Designing a minibinder for a response regulator

The target is a response regulator from a Chloroflexota bacterium.

Target sequence: MPTKKAFVVDDNRNSAEVLSKMLMMLDIEPLICLGPREAIQRLSGDLPDVILLDVNMPGISGLEVVRYIRRDPRIANLPVIIVSSDAQTIEVANAISAGANVFLPKPVNFENLELALKDALAP

Starting binder sequence: MREALRRLRRSLDPGDAAGIFLLALLALRVGEPVRARPRPGREPELTEERVRSTRRFMREEGLERLLPEFERFVREARRRAQ

Here is the predicted structure of the unmutated complex.
Amino acid sequence: MPTKKAFVVDDNRNSAEVLSKMLMMLDIEPLICLGPREAIQRLSGDLPDVILLDVNMPGISGLEVVRYIRRDPRIANLPVIIVSSDAQTIEVANAISAGANVFLPKPVNFENLELALKDALAP
Amino acid sequence: MREALRRLRRSLDPGDAAGIFLLALLALRVGEPVRARPRPGREPELTEERVRSTRRFMREEGLERLLPEFERFVREARRRAQ
Repeated sequence: MPTKKAFVVDDNRNSAEVLSKMLMMLDIEPLICLGPREAIQRLSGDLPDVILLDVNMPGISGLEVVRYIRRDPRIANLPVIIVSSDAQTIEVANAISAGANVFLPKPVNFENLELALKDALAP
Repeated sequence: MREALRRLRRSLDPGDAAGIFLLALLALRVGEPVRARPRPGREPELTEERVRSTRRFMREEGLERLLPEFERFVREARRRAQ
């Protein structure tokens, strides 16, 4: 079975590293992007199987990155998991409306990450 | 409420902004993952027909207690569209 790859997009390195360690335990190879601009730049190269994207980043919000992905035909079907501290219904609905496949509230626990990946990577 | 969520997931049109809000509301209340299959290159719409259809679904599924929150969403979304 080929190893899945994930971009982990978060401007907080410690948060990205915690999430990356969980992904490695699930046999998913992480690549940390410390901001939305780096994530967008890397999306012009080799693509991951899924992108985990923090909403609350300075400058470009995570939802704008989702919209960017969905509007580019080359990458429009990339599975996107949004990760956010703000789990109010309207904020979750906004994330799904922007094109996210799954919404994960922070703090992320291992079981919920596993379920989110199963949902996002399902055909 | 879980049964309503399952039925909604099976029938949800990713272009339906009213349905997406209800999906988020139900999934958060039952503690299940909020998930959808997005429609690339197209944003969901909040049409009168979709609002009406979602209200009907909520009444048929016994979700009337959630209607006030749904109606607040509809009012806010319409205000932003103007």

All structures and binding effects described here come from computation, not from measurement.

1. Problem: Glu69, in the binder's fourth helix, only grazes target Thr89. What does Glu69→Ile do? Solution: The edit is predicted to be damaging, so the starting design remains the parent sequence, the one on which edits are made. Ile69 finds no lasting partner, and the binder shifts. Binder Ala27 and Leu28 reach target Phe103, but binder Val34 leaves target Val92 and Ile96, and binder Arg35 loses its salt bridge to target Asp119. The cost probably comes from this rearrangement.

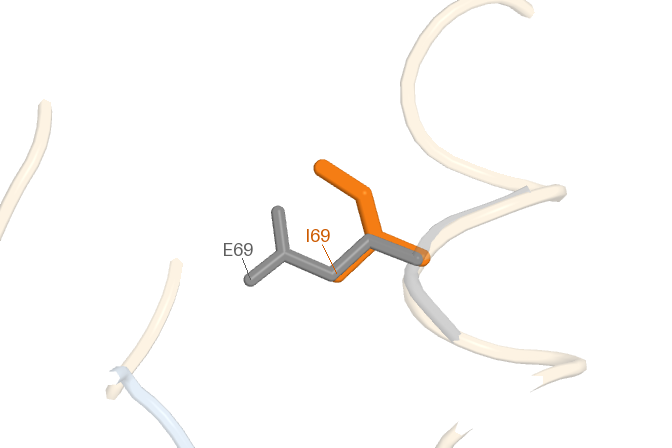
Glu69→Ile with the old binder laid onto the new pose, the old side chain gray and the new one orange; target residues, blue in these close-ups, are too distant to be drawn here. In every panel, a dashed line is a polar contact in that particular model; the text goes by what most predictions agree on, which may be fewer bonds.

2. Problem: Pro44, in a binder loop, rests against target Ser97. How does Pro44→Leu fare? Solution: The mutant ranks worse and is set aside. Leu44 still touches Ser97, and binder Gly31 even gains a hydrogen bond with target Asn112. The contacts do not explain the decline, though leucine may be too bulky here.

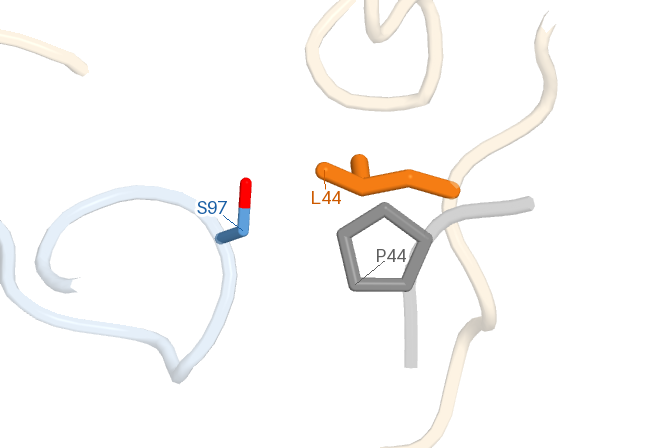
Pro44→Leu beside target Ser97.

3. Problem: The binder's loop residue Ala36 touches target Ile96 and forms a backbone hydrogen bond with target Asn101. What follows from Ala36→Leu? Solution: The modelled interaction gets much weaker, and alanine stays. Leu36 keeps both contacts and adds target Ala100 and Val102, but the binder moves: its Leu28 leaves target Val92, and its Val34 leaves Val92 and Ile96. The larger side chain seems to displace the binder, at a cost that new contacts cannot repay.

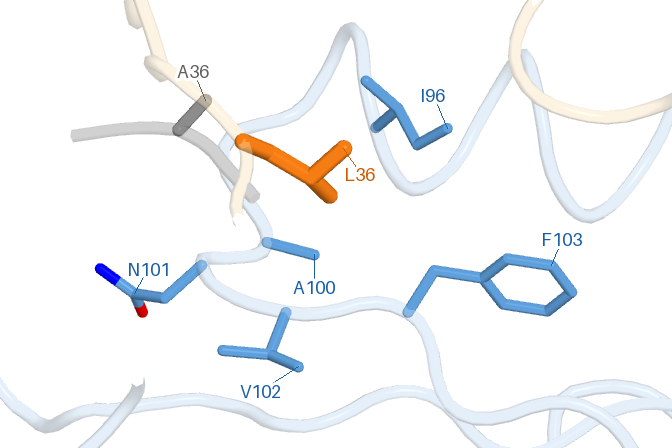
Ala36→Leu with target Ile96, Ala100, Asn101, Val102 and Phe103.

4. Problem: Binder Pro44 still lies against target Ser97. What is the effect of Pro44→Ala? Solution: This edit is predicted to be advantageous, and the mutant becomes the parent sequence. Ala44 keeps the contact and adds a backbone hydrogen bond with Ser97. Binder Glu43 settles against target Ser97 and Ala98, and binder Arg37 bonds to the backbone of target Asp119. Removing proline's ring without adding bulk, as leucine does, probably lets the loop fit more closely.

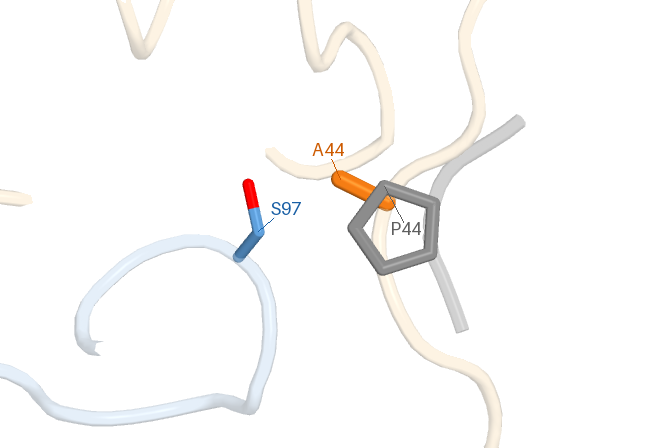
Pro44→Ala next to target Ser97.

5. Problem: Phe73, in the binder's fourth helix, leans on target Ile90. What happens with Phe73→Asp? Solution: The mutant is expected to be a weaker binder and is dropped. Asp73 touches target Thr89 instead, while binder Phe21 loses Thr89. Binder Glu76 reaches Ile90 and binder Arg80 forms a salt bridge with target Glu91, but these apparently cannot replace an aromatic ring against a nonpolar side chain.

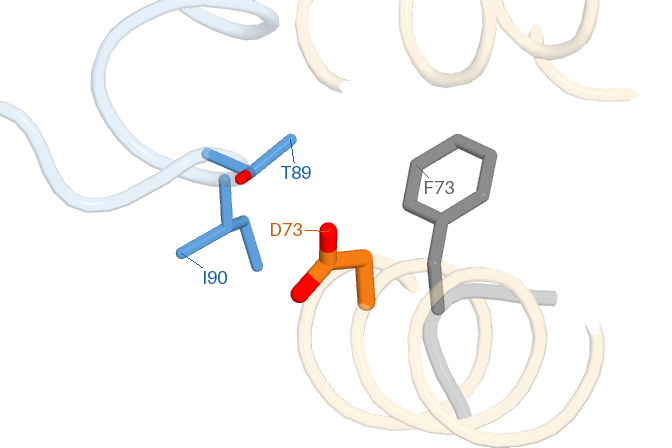
Phe73→Asp with target Thr89 and Ile90.

6. Problem: Ala17, in the binder's second helix, is only just in reach of target Ser97. How does Ala17→Arg compare? Solution: The mutant ranks better and takes over as the parent sequence. Arg17 merely brushes target Asn94 and Ser97, and binder Arg37 loses its bond to target Asp119, so the contacts do not account for the gain. A long side chain able to donate hydrogen bonds may suit these polar neighbors.

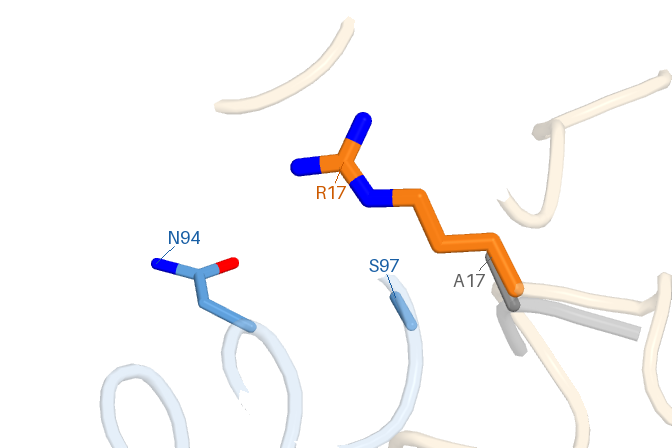
Ala17→Arg near target Asn94 and Ser97.

7. Problem: The binder's loop residue Pro33 has no consistent contact with the target. What does Pro33→Gln bring? Solution: The modelled interaction gets stronger, and the edit joins Ala44 and Arg17 in the parent sequence. Gln33 lies against target Val102, Leu115 and Ala116 and hydrogen-bonds to the backbone of target Asn112 and Ala116. Binder Arg17 also gains a bond to target Asn94. Glutamine probably works because its stem covers nonpolar surface while its amide reaches backbone groups.

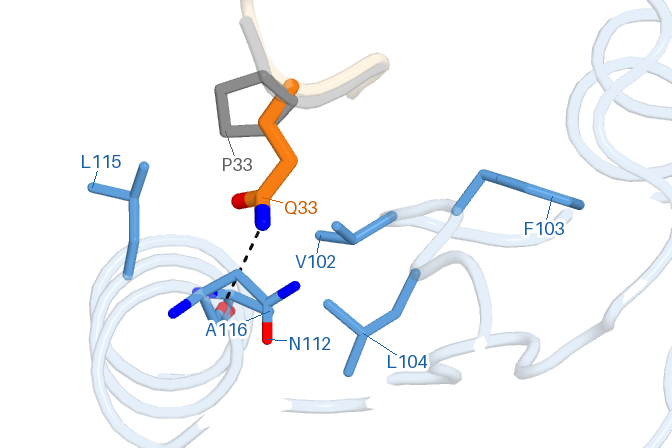
Pro33→Gln among target Val102, Asn112, Leu115 and Ala116.

8. Problem: Binder Arg17 now touches target Ala93 and Ser97 and hydrogen-bonds to target Asn94 and Ser97. What comes of reversing its charge with Arg17→Asp? Solution: The edit is predicted to be strongly deleterious, so arginine stays. Asp17 retains only a hydrogen bond to Ser97, and binder Gln33, Arg35 and Glu43 also lose contacts. These partners of Arg17 are uncharged, so lost reach may matter as well as charge, though this mutant cannot separate the two.

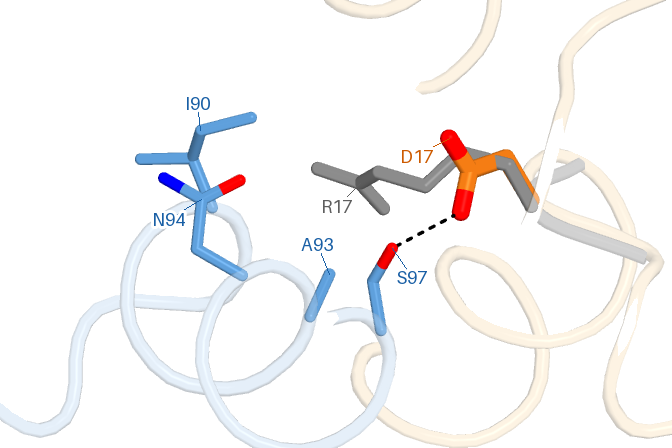
Arg17→Asp with target Ile90, Ala93, Asn94 and Ser97.

9. Problem: Binder Ala44 sits against target Ser97, backbone bonded to backbone. What does Ala44→Lys do? Solution: The mutant ranks worse, and alanine is kept. Lys44 makes no sustained target contact, and neighboring Glu43 comes away from target Arg67. Together with the leucine result, this suggests that the loop fits best with a small side chain here.

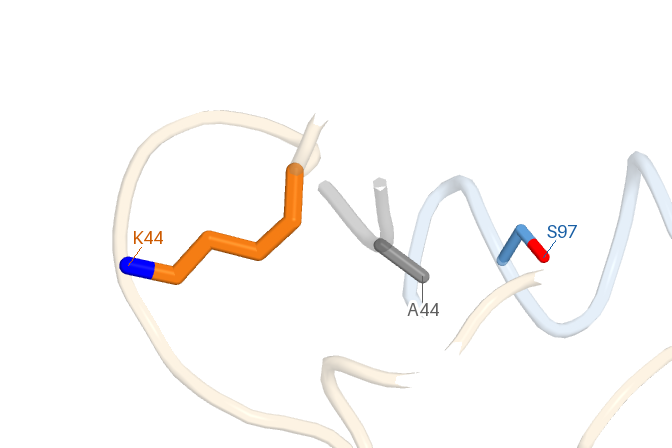
Ala44→Lys near target Ser97.

10. Problem: Phe21, in the binder's second helix, covers target Thr89, Ile90 and Ala93. What is the outcome of Phe21→Arg? Solution: The mutant is expected to be a far weaker binder and is discarded. It cannot be placed reliably on the target, so its contacts are unknown. A charged group is probably a poor substitute for a ring on this largely nonpolar patch.

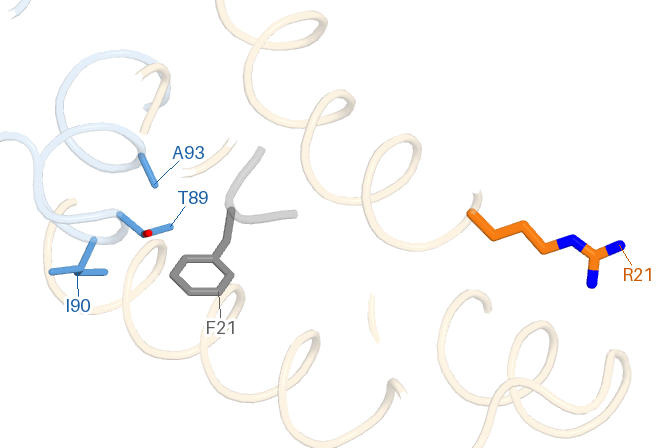
Phe21→Arg, with the mutant laid onto the earlier design's pose beside target Thr89, Ile90 and Ala93.

11. Problem: One helical turn along, binder Leu25 meets target Thr89. How does Leu25→Phe perform? Solution: The edit is predicted to be deleterious and is not retained. Phe25 still meets Thr89, but binder Phe21 loses target Ile90, and binder Gln33 loses its bond to target Asn112. The added ring may crowd its neighbor while finding no new partner itself.

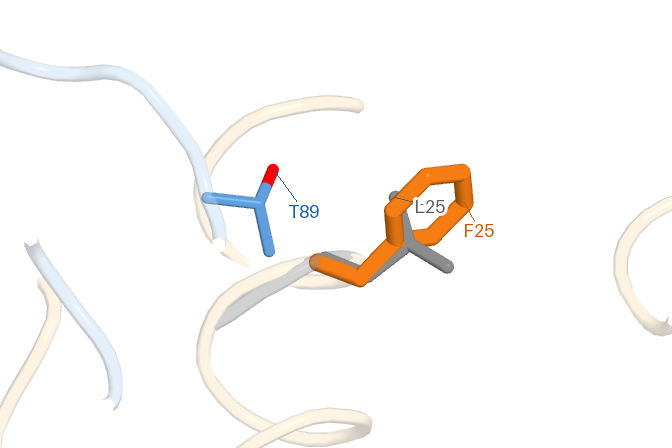
Leu25→Phe against target Thr89.

12. Problem: The binder's loop residue Gly41 shares a backbone hydrogen bond with target Arg70. What results from Gly41→Glu? Solution: The modelled interaction gets weaker, so glycine remains. Glu41 only skims target Arg70 and Arg71, forming no salt bridge despite the opposite charges. The backbone bond disappears, as does the contact between binder Glu43 and target Arg67. Glycine may permit a loop shape that glutamate disfavors.

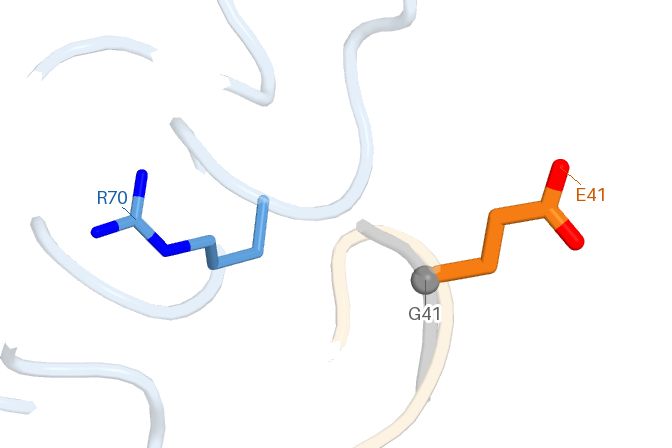
Gly41→Glu beside target Arg70.

13. Problem: Binder Phe73 still contacts target Ile90. What about the nonpolar exchange Phe73→Leu? Solution: The mutant ranks worse than the parent sequence, which is kept. Leu73 touches both Ile90 and target Thr89, but binder Phe21 and Leu25 lose Thr89. Since aspartate here also pulls Phe21 from Thr89, the Phe73 ring may help position the second helix's side chains.

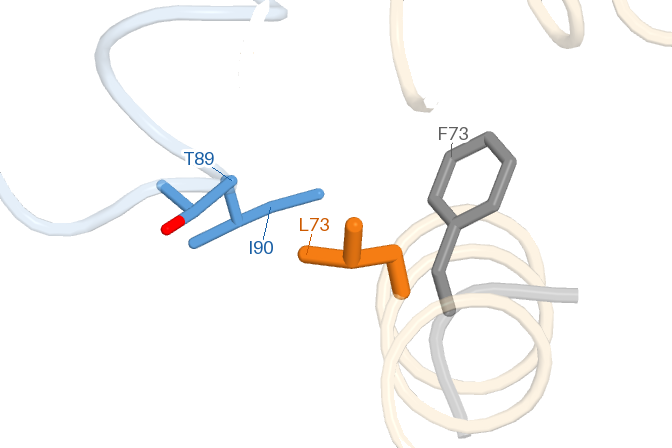
Phe73→Leu with target Thr89 and Ile90.

14. Problem: The binder's loop residue Arg35 lies along target Val102 and forms a salt bridge with target Asp119. What does Arg35→Leu do? Solution: The edit is predicted to be severely damaging and is rejected. No dependable bound arrangement emerges. Leucine could in principle cover Val102 but cannot pair with Asp119, which suggests that the salt bridge matters.

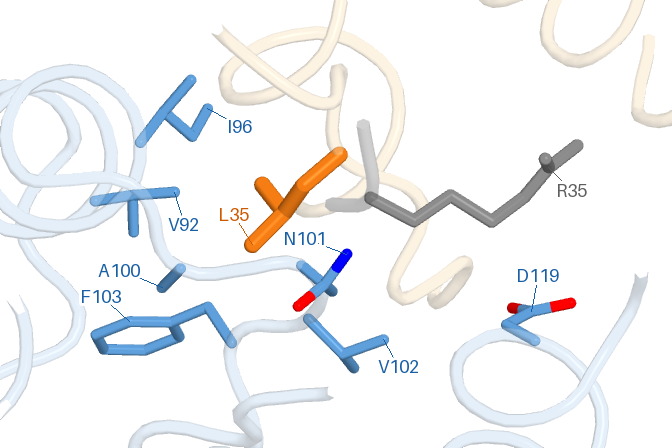
Arg35→Leu with target residues including Val102, Phe103 and Asp119.

15. Problem: Binder Arg35 keeps its hold on target Val102 and Asp119. How does a polar replacement, Arg35→Asn, fare? Solution: The modelled interaction gets much weaker, and arginine stays. Again the binder's placement is uncertain. Asparagine can form hydrogen bonds, but like leucine it is shorter and uncharged, so the site probably needs arginine's reach, its charge or both.

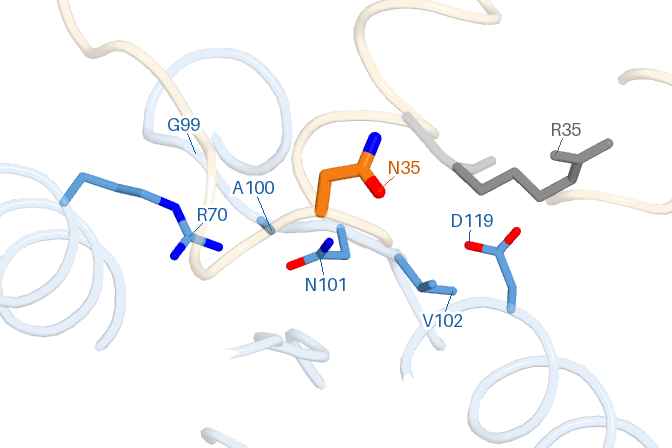
Arg35→Asn, with the mutant laid onto the earlier design's pose near target Asn101, Val102 and Asp119.

16. Problem: In the parent sequence, binder Ala36 meets the target through its backbone hydrogen bond with Asn101. What is the effect of Ala36→Pro? Solution: The mutant ranks far worse and is set aside. Pro36 touches target Ile96, but the backbone bond is gone, plausibly because proline has no amide hydrogen to donate. Binder Gln33 loses contacts, and binder Arg39 gains a bond to target Asn77 but approaches the like-charged target Arg70. With the leucine result, this points to a need for both small size and an available backbone amide.

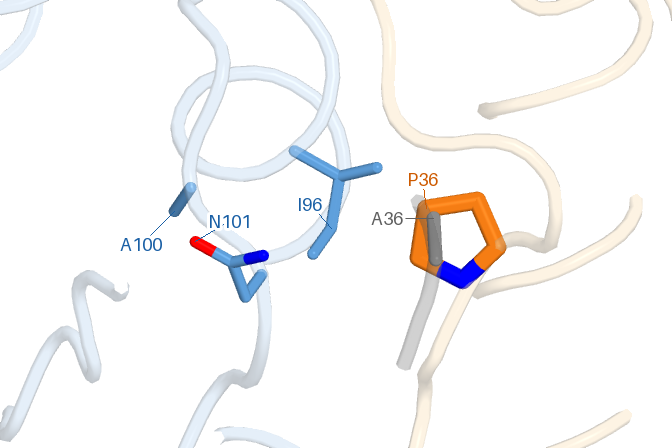
Ala36→Pro with target Ile96, Ala100 and Asn101.

17. Problem: Leu28, in the binder's second helix, spans target Thr89 and Val92. What follows from Leu28→Val? Solution: The mutant is expected to be a weaker binder, so leucine remains. Val28 hardly reaches either residue, and binder Arg35 slips off target Val102. Valine is probably too short to fill the gap.

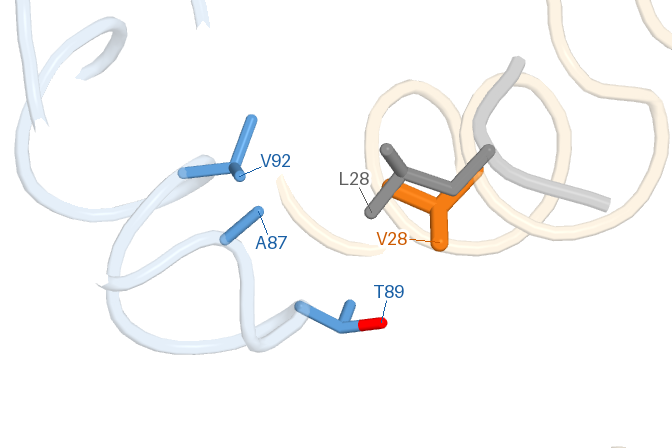
Leu28→Val with target Ala87, Thr89 and Val92.

The best design overall is the mutant from trial 7, carrying Ala17→Arg, Pro33→Gln and Pro44→Ala. It ranks far better than the starting design, and its interface is predicted with confidence.

Final binder sequence: MREALRRLRRSLDPGDRAGIFLLALLALRVGEQVRARPRPGREAELTEERVRSTRRFMREEGLERLLPEFERFVREARRRAQ

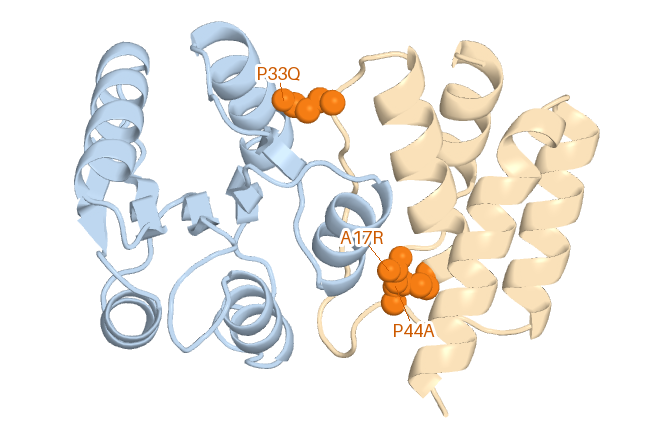
The whole final complex, with the target pale blue, the binder pale orange and the side chains that differ from the start shown as orange spheres.

Against the target helix bearing Thr89, Ile90, Val92, Ala93 and Ile96, the predictions favor well-fitted nonpolar side chains: binder Phe21, Leu25, Leu28 and Phe73. Binder Ile20, Ala24 and Val34 also cover this surface, though they are untested. At the polar edge formed by target Asn94 and Ser97, the long hydrogen-bond donor Arg17 is preferred.

Along the binder's loop, the predictions favor Gln33 reaching the backbone of target Asn112 and Ala116, and Arg35 pairing with target Asp119. Backbone hydrogen bonds link binder Val34, Ala36, Gly41 and Ala44 to target Phe103, Asn101, Arg70 and Ser97 respectively, and small residues do best at 36, 41 and 44.

The predictions disfavor charge at binder positions 21 and 73, shorter side chains at 17, 28, 35 and 73, extra bulk at 25, 36, 41 and 44, proline at 33, 36 and 44, and isoleucine at 69. An edit that adds contacts of its own can still rank worse when it unsettles those around it.